User: The target is a bacterial BON domain-containing protein: MDQKENQTDLKITQQIRQSVMADGSLSFTAKNVKIITAGGKVTLRGPVKTDAERSAIEAAARKVAGVSQVDNQIEVKK

The starting nanobody, numbered sequentially like the target: QVQLVESGGGLVQAGGSLRLSCAASGYTSNIVRMGWFRQAPGKEREGVAAMFIAEGSTLYADSVKGRFTISRDKGKNTVYLQMDSLKPEDTATYYCAAETEGADIDEYEHWGQGTQVTVSS

Computed backbone of the complex, before any changes:
Amino acid sequence: MDQKENQTDLKITQQIRQSVMADGSLSFTAKNVKIITAGGKVTLRGPVKTDAERSAIEAAARKVAGVSQVDNQIEVKK
Amino acid sequence: QVQLVESGGGLVQAGGSLRLSCAASGYTSNIVRMGWFRQAPGKEREGVAAMFIAEGSTLYADSVKGRFTISRDKGKNTVYLQMDSLKPEDTATYYCAAETEGADIDEYEHWGQGTQVTVSS
Repeated sequence: MDQKENQTDLKITQQIRQSVMADGSLSFTAKNVKIITAGGKVTLRGPVKTDAERSAIEAAARKVAGVSQVDNQIEVKK
Repeated sequence: QVQLVESGGGLVQAGGSLRLSCAASGYTSNIVRMGWFRQAPGKEREGVAAMFIAEGSTLYADSVKGRFTISRDKGKNTVYLQMDSLKPEDTATYYCAAETEGADIDEYEHWGQGTQVTVSS
């Protein structure tokens, strides 16, 4: 795997993070979510407080250019 | 085994500044995320700031945005929290926390003993 793919994946992750951090409805816990991008596939992991937060993070990921697939592994912990 | 030691807390007047340090030692090559949390007496611990090491992103609680800055000294495995424009509401015990690479748990595993920050009016 060459360096171009790694730079593109890192930019996608950073853009998703920026979008999530800009969402004032998300808790610190939700903004702390793990975001892993490989070849345009985004994996989301970690706890959030509500189903609404889980869904909002997935929606933010899907809006970023270059995202082909989202694997939402986020768990809701009250 | 990772050990985290906070320092830099103290008493400061409102509007003042403090710089907290968190020195990581032991098995530190696997640290993937570091953060600062705080807990005031009678309240639940809350997140203050986080740094995602490989990603390079930083995150702040809304209550501290624009006033606090998390940074890292790569050569010393040390993370800092610069706290400016301090308010009495910032009074708390501040904890450094780290997550190591270990896929099964997406939580901060390692915690320091805490350093007290007291902001007087």

All structures and binding outcomes here are computed predictions, not assay measurements.

Does Leu59→Phe strengthen binding? In the binder's CDR2, Leu59 packs against target Met21, Phe28, Lys31 and Asn32.

Model: No, predicted binding gets weaker. Phenylalanine reaches the same residues, so contacts alone don't explain it; the rigid ring may fit less comfortably.

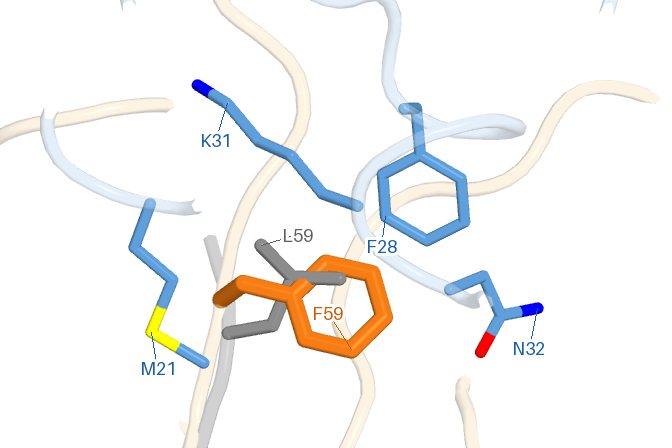
Leu59→Phe, old side chain gray and new orange, with target Met21, Phe28, Lys31 and Asn32 in blue. Each close-up shows one of several predicted models, with close polar atoms joined by dashes; the text follows the consensus of the predictions, so the two can differ.

User: Claim: Glu55→Asp + Leu59→Val and the running best bind about equally. True or false? CDR2's Glu55 salt-bridges target Arg17, touches Thr13 and makes a backbone hydrogen bond with Gln14.

Model: False; the variant is predicted to bind far worse, with no reliable pose. Both side chains shorten and may fall short of their partners.

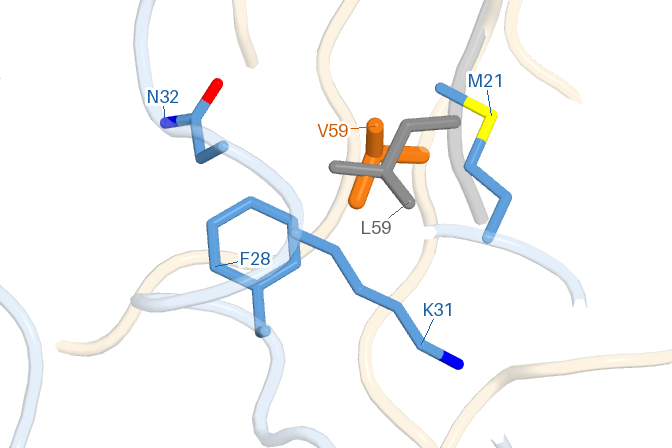
Leu59→Val beside target Met21, Phe28, Lys31 and Asn32.

User: Tell me whether Phe52→Trp gains or loses affinity. This CDR2 ring rests against target Arg17 and Asn32.

Model: It loses much of its predicted affinity, and no convincing complex forms. Tryptophan is probably too bulky here.

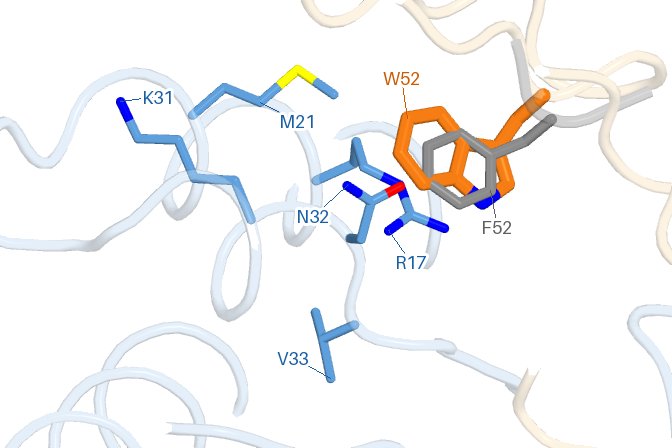
Phe52→Trp near target Arg17 and Asn32.

User: Would ordering Glu99→Leu + Glu107→Met give me a better binder? These CDR3 glutamates form salt bridges with target Lys34 and Lys77, respectively.

Model: No, a predicted equivalent, so the start remains the running best. Both bridges go, while Met107 meets target Pro47, perhaps compensating with nonpolar contact.

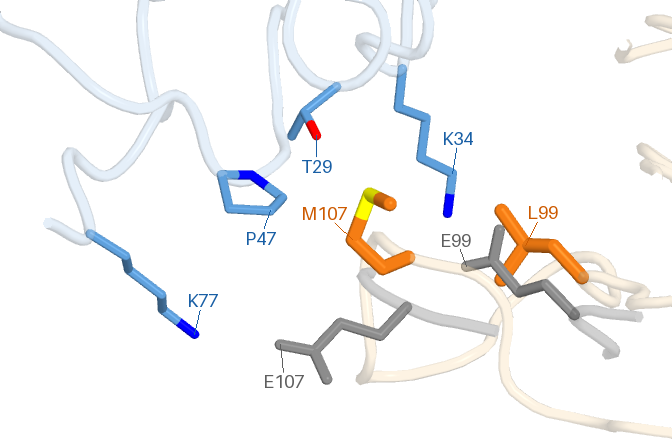
Glu99→Leu + Glu107→Met with target Lys34, Pro47 and Lys77.

User: Would you keep Leu59→Ser + Tyr108→Glu or drop it? Besides Leu59, this changes CDR3's Tyr108, which packs and hydrogen-bonds with target Asn32.

Model: Drop it; predicted binding suffers badly, leaving no dependable pose. Both edits remove packing around Asn32, and either could be responsible.

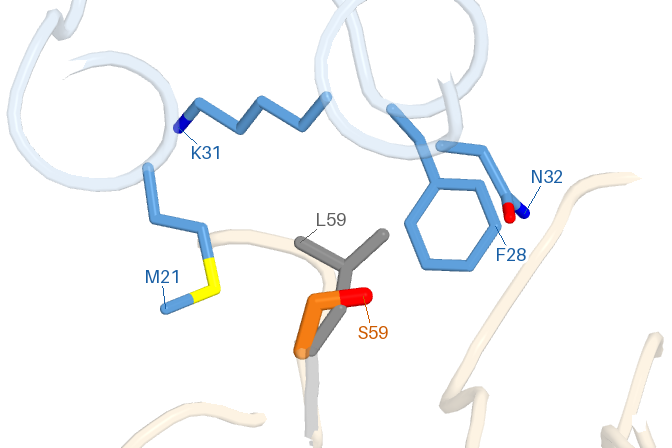
Leu59→Ser, overlaid on the earlier pose, near target Met21 and Phe28.

User: Is it true that Glu107→Phe, replacing the bridge to target Lys77, would leave binding unaffected?

Model: No, predicted binding rises, making this the running best. The ring lies against target Thr29, Asn32 and Pro47, and covering that uncharged surface seems worth more than an exposed salt bridge.

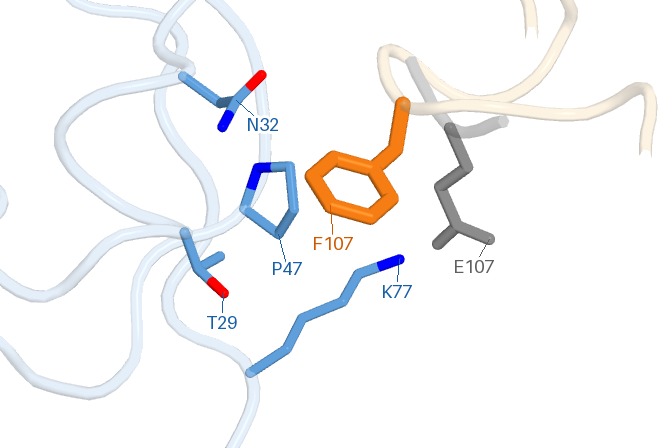
Glu107→Phe with target Thr29, Asn32, Pro47 and Lys77.

User: Does Leu59→Val + Asp106→Asn strengthen binding? Leu59 sits on the target's Met21 patch, and CDR3's Asp106 salt-bridges target Arg45.

Model: No, modelled binding weakens. Valine keeps leucine's partners, but neutral Asn106 holds no lasting contact. The lost bridge may matter, although binder Asp62 gains one with target Lys31.

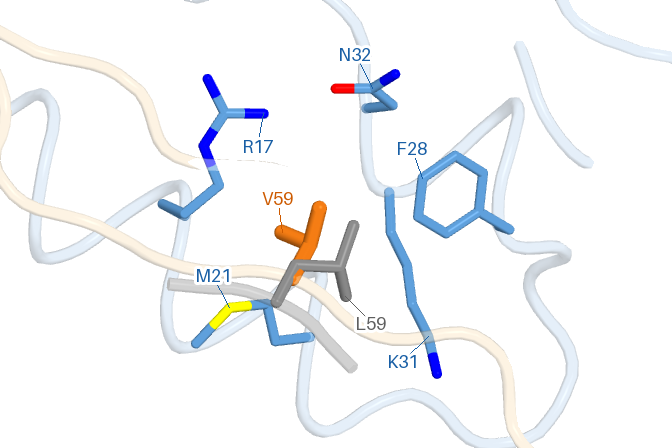
Leu59→Val among target Met21, Phe28, Lys31 and Asn32.

User: Claim: Ala54→Ser + Asp106→Lys binds about as well as the running best. True or false? CDR2's Ala54 grazes target Asp2, Gln3 and Leu10; Asp106 pairs with target Arg45.

Model: False; it is predicted to bind worse. Ser54 only brushes Leu10, and Lys106 finds no stable partner, plausibly because it brings positive charge toward an arginine.

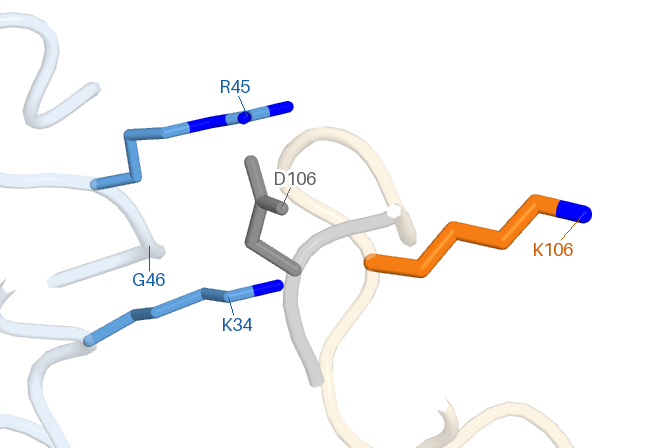
Asp106→Lys near target Lys34, Arg45 and Gly46.

User: Tell me whether Glu99→Leu + Phe107→Glu gains or loses affinity. Glu99 bridges to target Lys34, and Phe107 covers target Thr29, Asn32 and Pro47.

Model: It loses predicted affinity heavily. Leu99 makes no lasting contact and Glu107 keeps only Pro47. Giving up ring and bridge together probably leaves nothing to compensate.

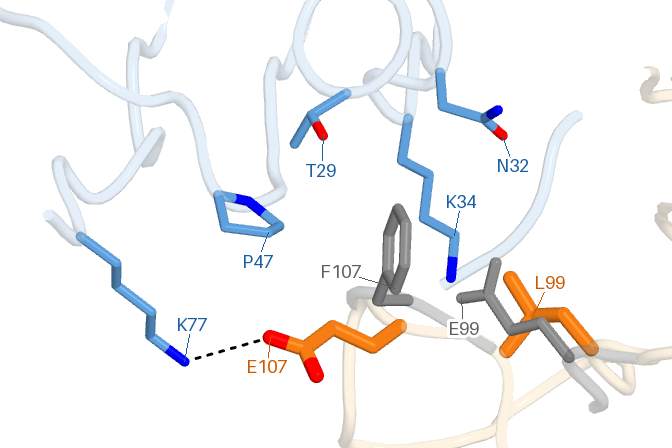
Glu99→Leu + Phe107→Glu with target Thr29, Asn32, Lys34 and Pro47.

User: Would ordering Phe52→Leu, changing the ring against target Arg17 and Asn32, give me a better binder?

Model: No, a far worse one by prediction. Leucine reaches only Arg17, the pose shifts, and binder Asp106 loses target Arg45. With tryptophan also disfavored, this site seems to need phenylalanine's size and shape.

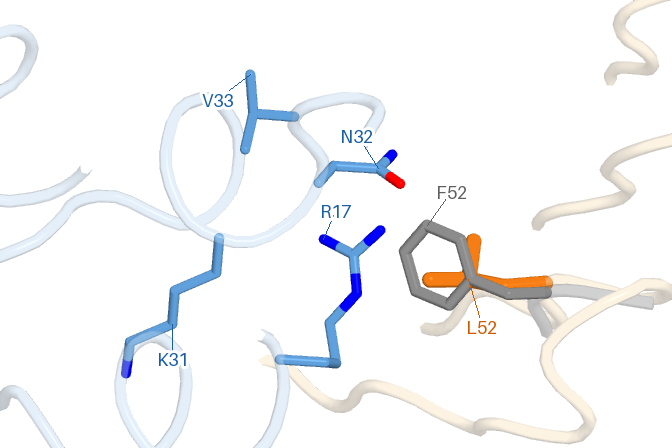
Phe52→Leu near target Arg17 and Asn32.

User: Would you keep Leu59→Ser + Glu101→Tyr or drop it? Leu59 contacts the target's Met21 and Phe28, while CDR3's Glu101 just skims target Asp2.

Model: Drop it; predicted binding falls sharply, without a trustworthy pose. Small, polar serine probably leaves the hydrophobic patch uncovered, though tyrosine's share is unknown.

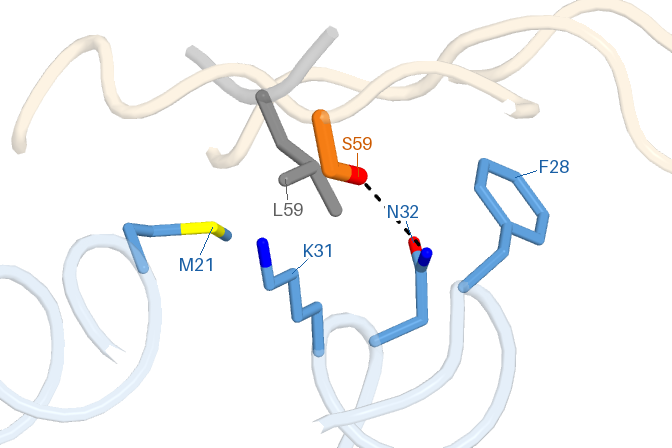
Leu59→Ser beside target Met21, Phe28, Lys31 and Asn32.

User: Is it true that Thr58→Ser + Leu59→Phe would leave binding unaffected? CDR2's Thr58 only grazes target Met21, which Leu59 packs against.

Model: No, predicted binding drops steeply. Phe59 retains leucine's partners, but the pose moves: binder Phe52 loses target Asn32, and binder Glu55 loses target Thr13 and Gln14. The larger ring may displace the loop.

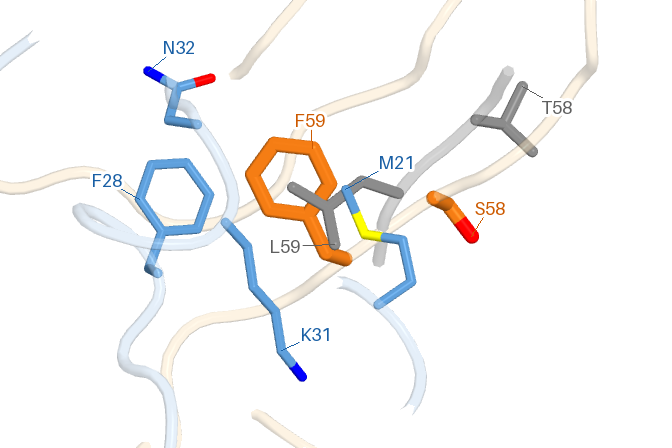
Thr58→Ser + Leu59→Phe near target Met21 and Phe28.

User: Does Glu55→Arg strengthen binding? Glu55 lies along the target helix carrying Thr13, Gln14 and its salt-bridge partner Arg17.

Model: No, predicted binding gets far weaker, and no credible pose emerges. Reversing the charge likely turns attraction to Arg17 into repulsion.

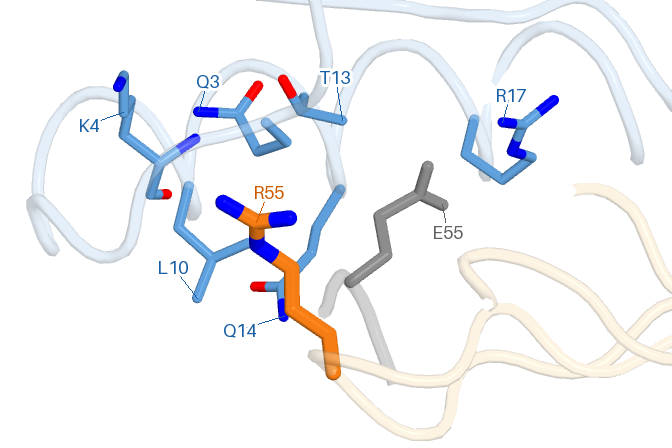
Glu55→Arg, overlaid on the earlier pose, by target Thr13, Gln14 and Arg17.

User: Claim: Glu55→Gln + Asp106→Glu and the running best bind about equally. True or false? The original acids pair with target Arg17 and Arg45, respectively.

Model: False; predicted binding is far worse, and the pose is uncertain. Glutamine keeps the shape but not the charge, which Arg17 may require; the longer Glu106 could also contribute.

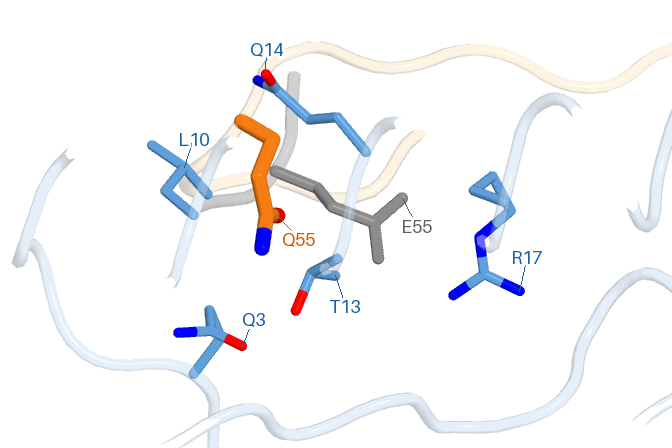
Glu55→Gln, overlaid on the earlier pose, by target Thr13, Gln14 and Arg17.

User: Tell me whether Phe107→Asn gains or loses affinity, given the ring's contacts with target Thr29, Asn32 and Pro47.

Model: It loses predicted affinity. Asparagine makes no stable contact, and binder framework residue Phe37 loses target Phe28. A small polar group apparently cannot cover this surface.

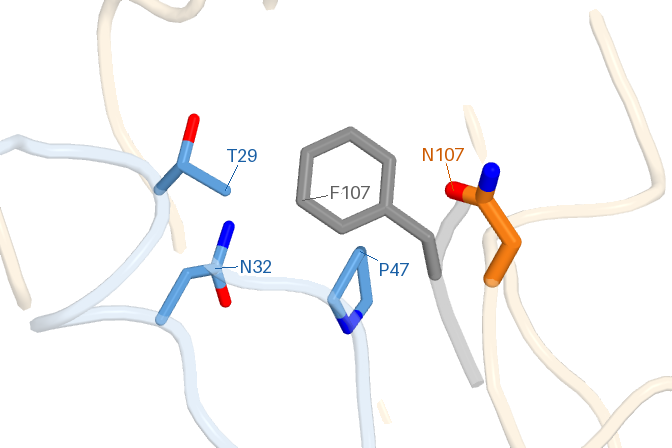
Phe107→Asn near target Thr29, Asn32 and Pro47.

User: Would ordering Ser57→Leu + Ala103→Ser give me a better binder? CDR2's Ser57 brushes target Gln14 and Arg17; CDR3's Ala103 has no regular contact.

Model: Yes, a predicted better binder, and the new running best. Leu57 packs against target Arg17, Gln18 and Met21, while Ser103 makes a backbone hydrogen bond with target Lys34. Either addition could explain the gain.

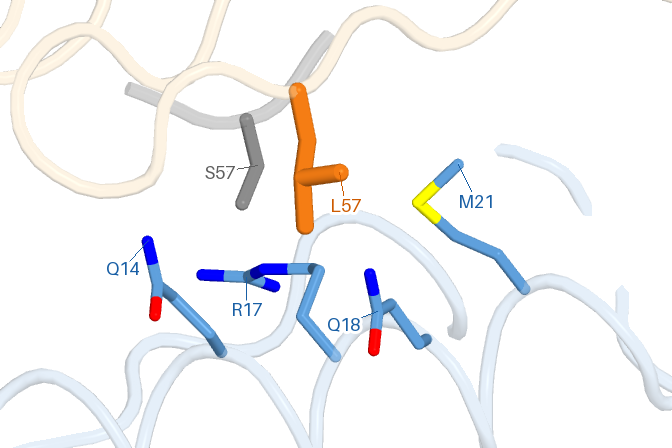
Ser57→Leu with target Gln14, Arg17, Gln18 and Met21.

User: Would you keep Leu59→Thr or drop it? Leu59 now rests on target Phe28 and Lys31.

Model: Drop it; modelled binding suffers greatly. Threonine trades both for target Met21, and binder Phe107 loses target Asn32. It is probably too short and polar.

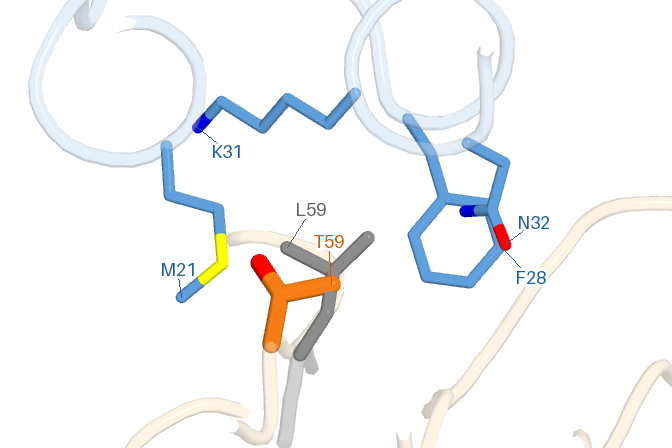
Leu59→Thr near target Met21, Phe28 and Lys31.

User: Is it true that Met34→Val + Glu99→Leu would leave binding unaffected? The binder's Met34, in CDR1, has no lasting target contact; Glu99 packs and salt-bridges with the target's Lys34.

Model: No, predicted binding rises, so both edits join the running best. Val34 stays off the target and Leu99 only grazes target Lys34, but binder Asp106 now packs against that lysine, and binder Arg33 against target Asn32. The loops may settle differently, though neither edit can be credited alone.

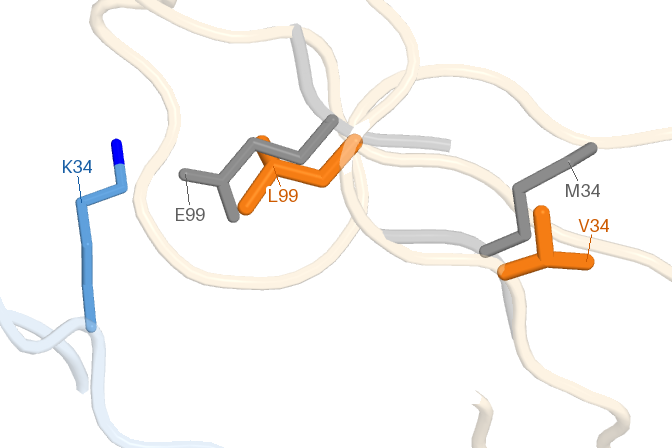
Met34→Val + Glu99→Leu with target Lys34.

User: Does Phe52→Leu + Tyr108→Asn strengthen binding? Both rings touch target Asn32; Phe52 also meets target Arg17, and Tyr108 supplies a hydrogen bond.

Model: No, predicted binding gets far weaker, with no well-defined pose. Phe52→Leu was already costly alone, so the second edit's share is unclear.

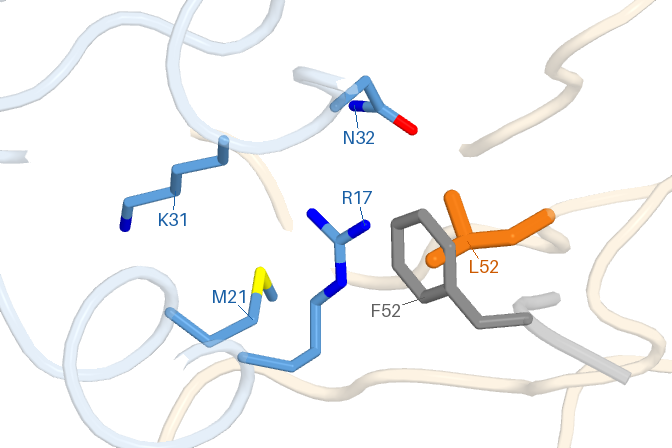
Phe52→Leu near target Arg17, Met21, Lys31 and Asn32.

User: Which candidate is best overall, and what does this target want?

Model: The best carries Met34→Val + Ser57→Leu + Glu99→Leu + Ala103→Ser + Glu107→Phe. It has a confidently modelled interface and is predicted to bind far better than the start.

Its sequence: QVQLVESGGGLVQAGGSLRLSCAASGYTSNIVRVGWFRQAPGKEREGVAAMFIAEGLTLYADSVKGRFTISRDKGKNTVYLQMDSLKPEDTATYYCAALTEGSDIDFYEHWGQGTQVTVSS

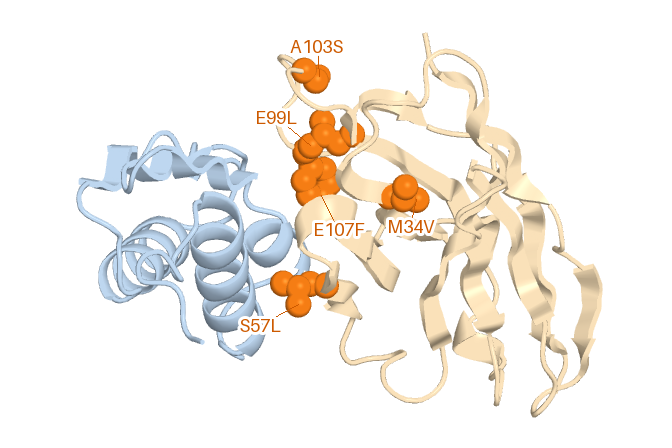
The final complex, target pale blue and binder pale orange, with changed side chains as orange spheres.

The predictions favor aromatic rings around target Asn32: binder Phe52, Phe107 and Tyr108, supported by a hydrogen bond from binder Arg33. They favor binder Leu59 on target Met21, Phe28 and Lys31, and binder Leu57 along the neighboring helix. Acids suit binder positions 55, facing target Arg17, and 106, facing target Lys34 and Arg45, while the original bridges from binder positions 99 and 107 appear dispensable. The evidence for binder positions 57, 106 and 108 comes only from paired edits.

On the binder, the predictions argue against resizing Phe52 or Leu59, putting small polar residues at 59 or 107, and neutralizing or reversing the charge at 55 or 106.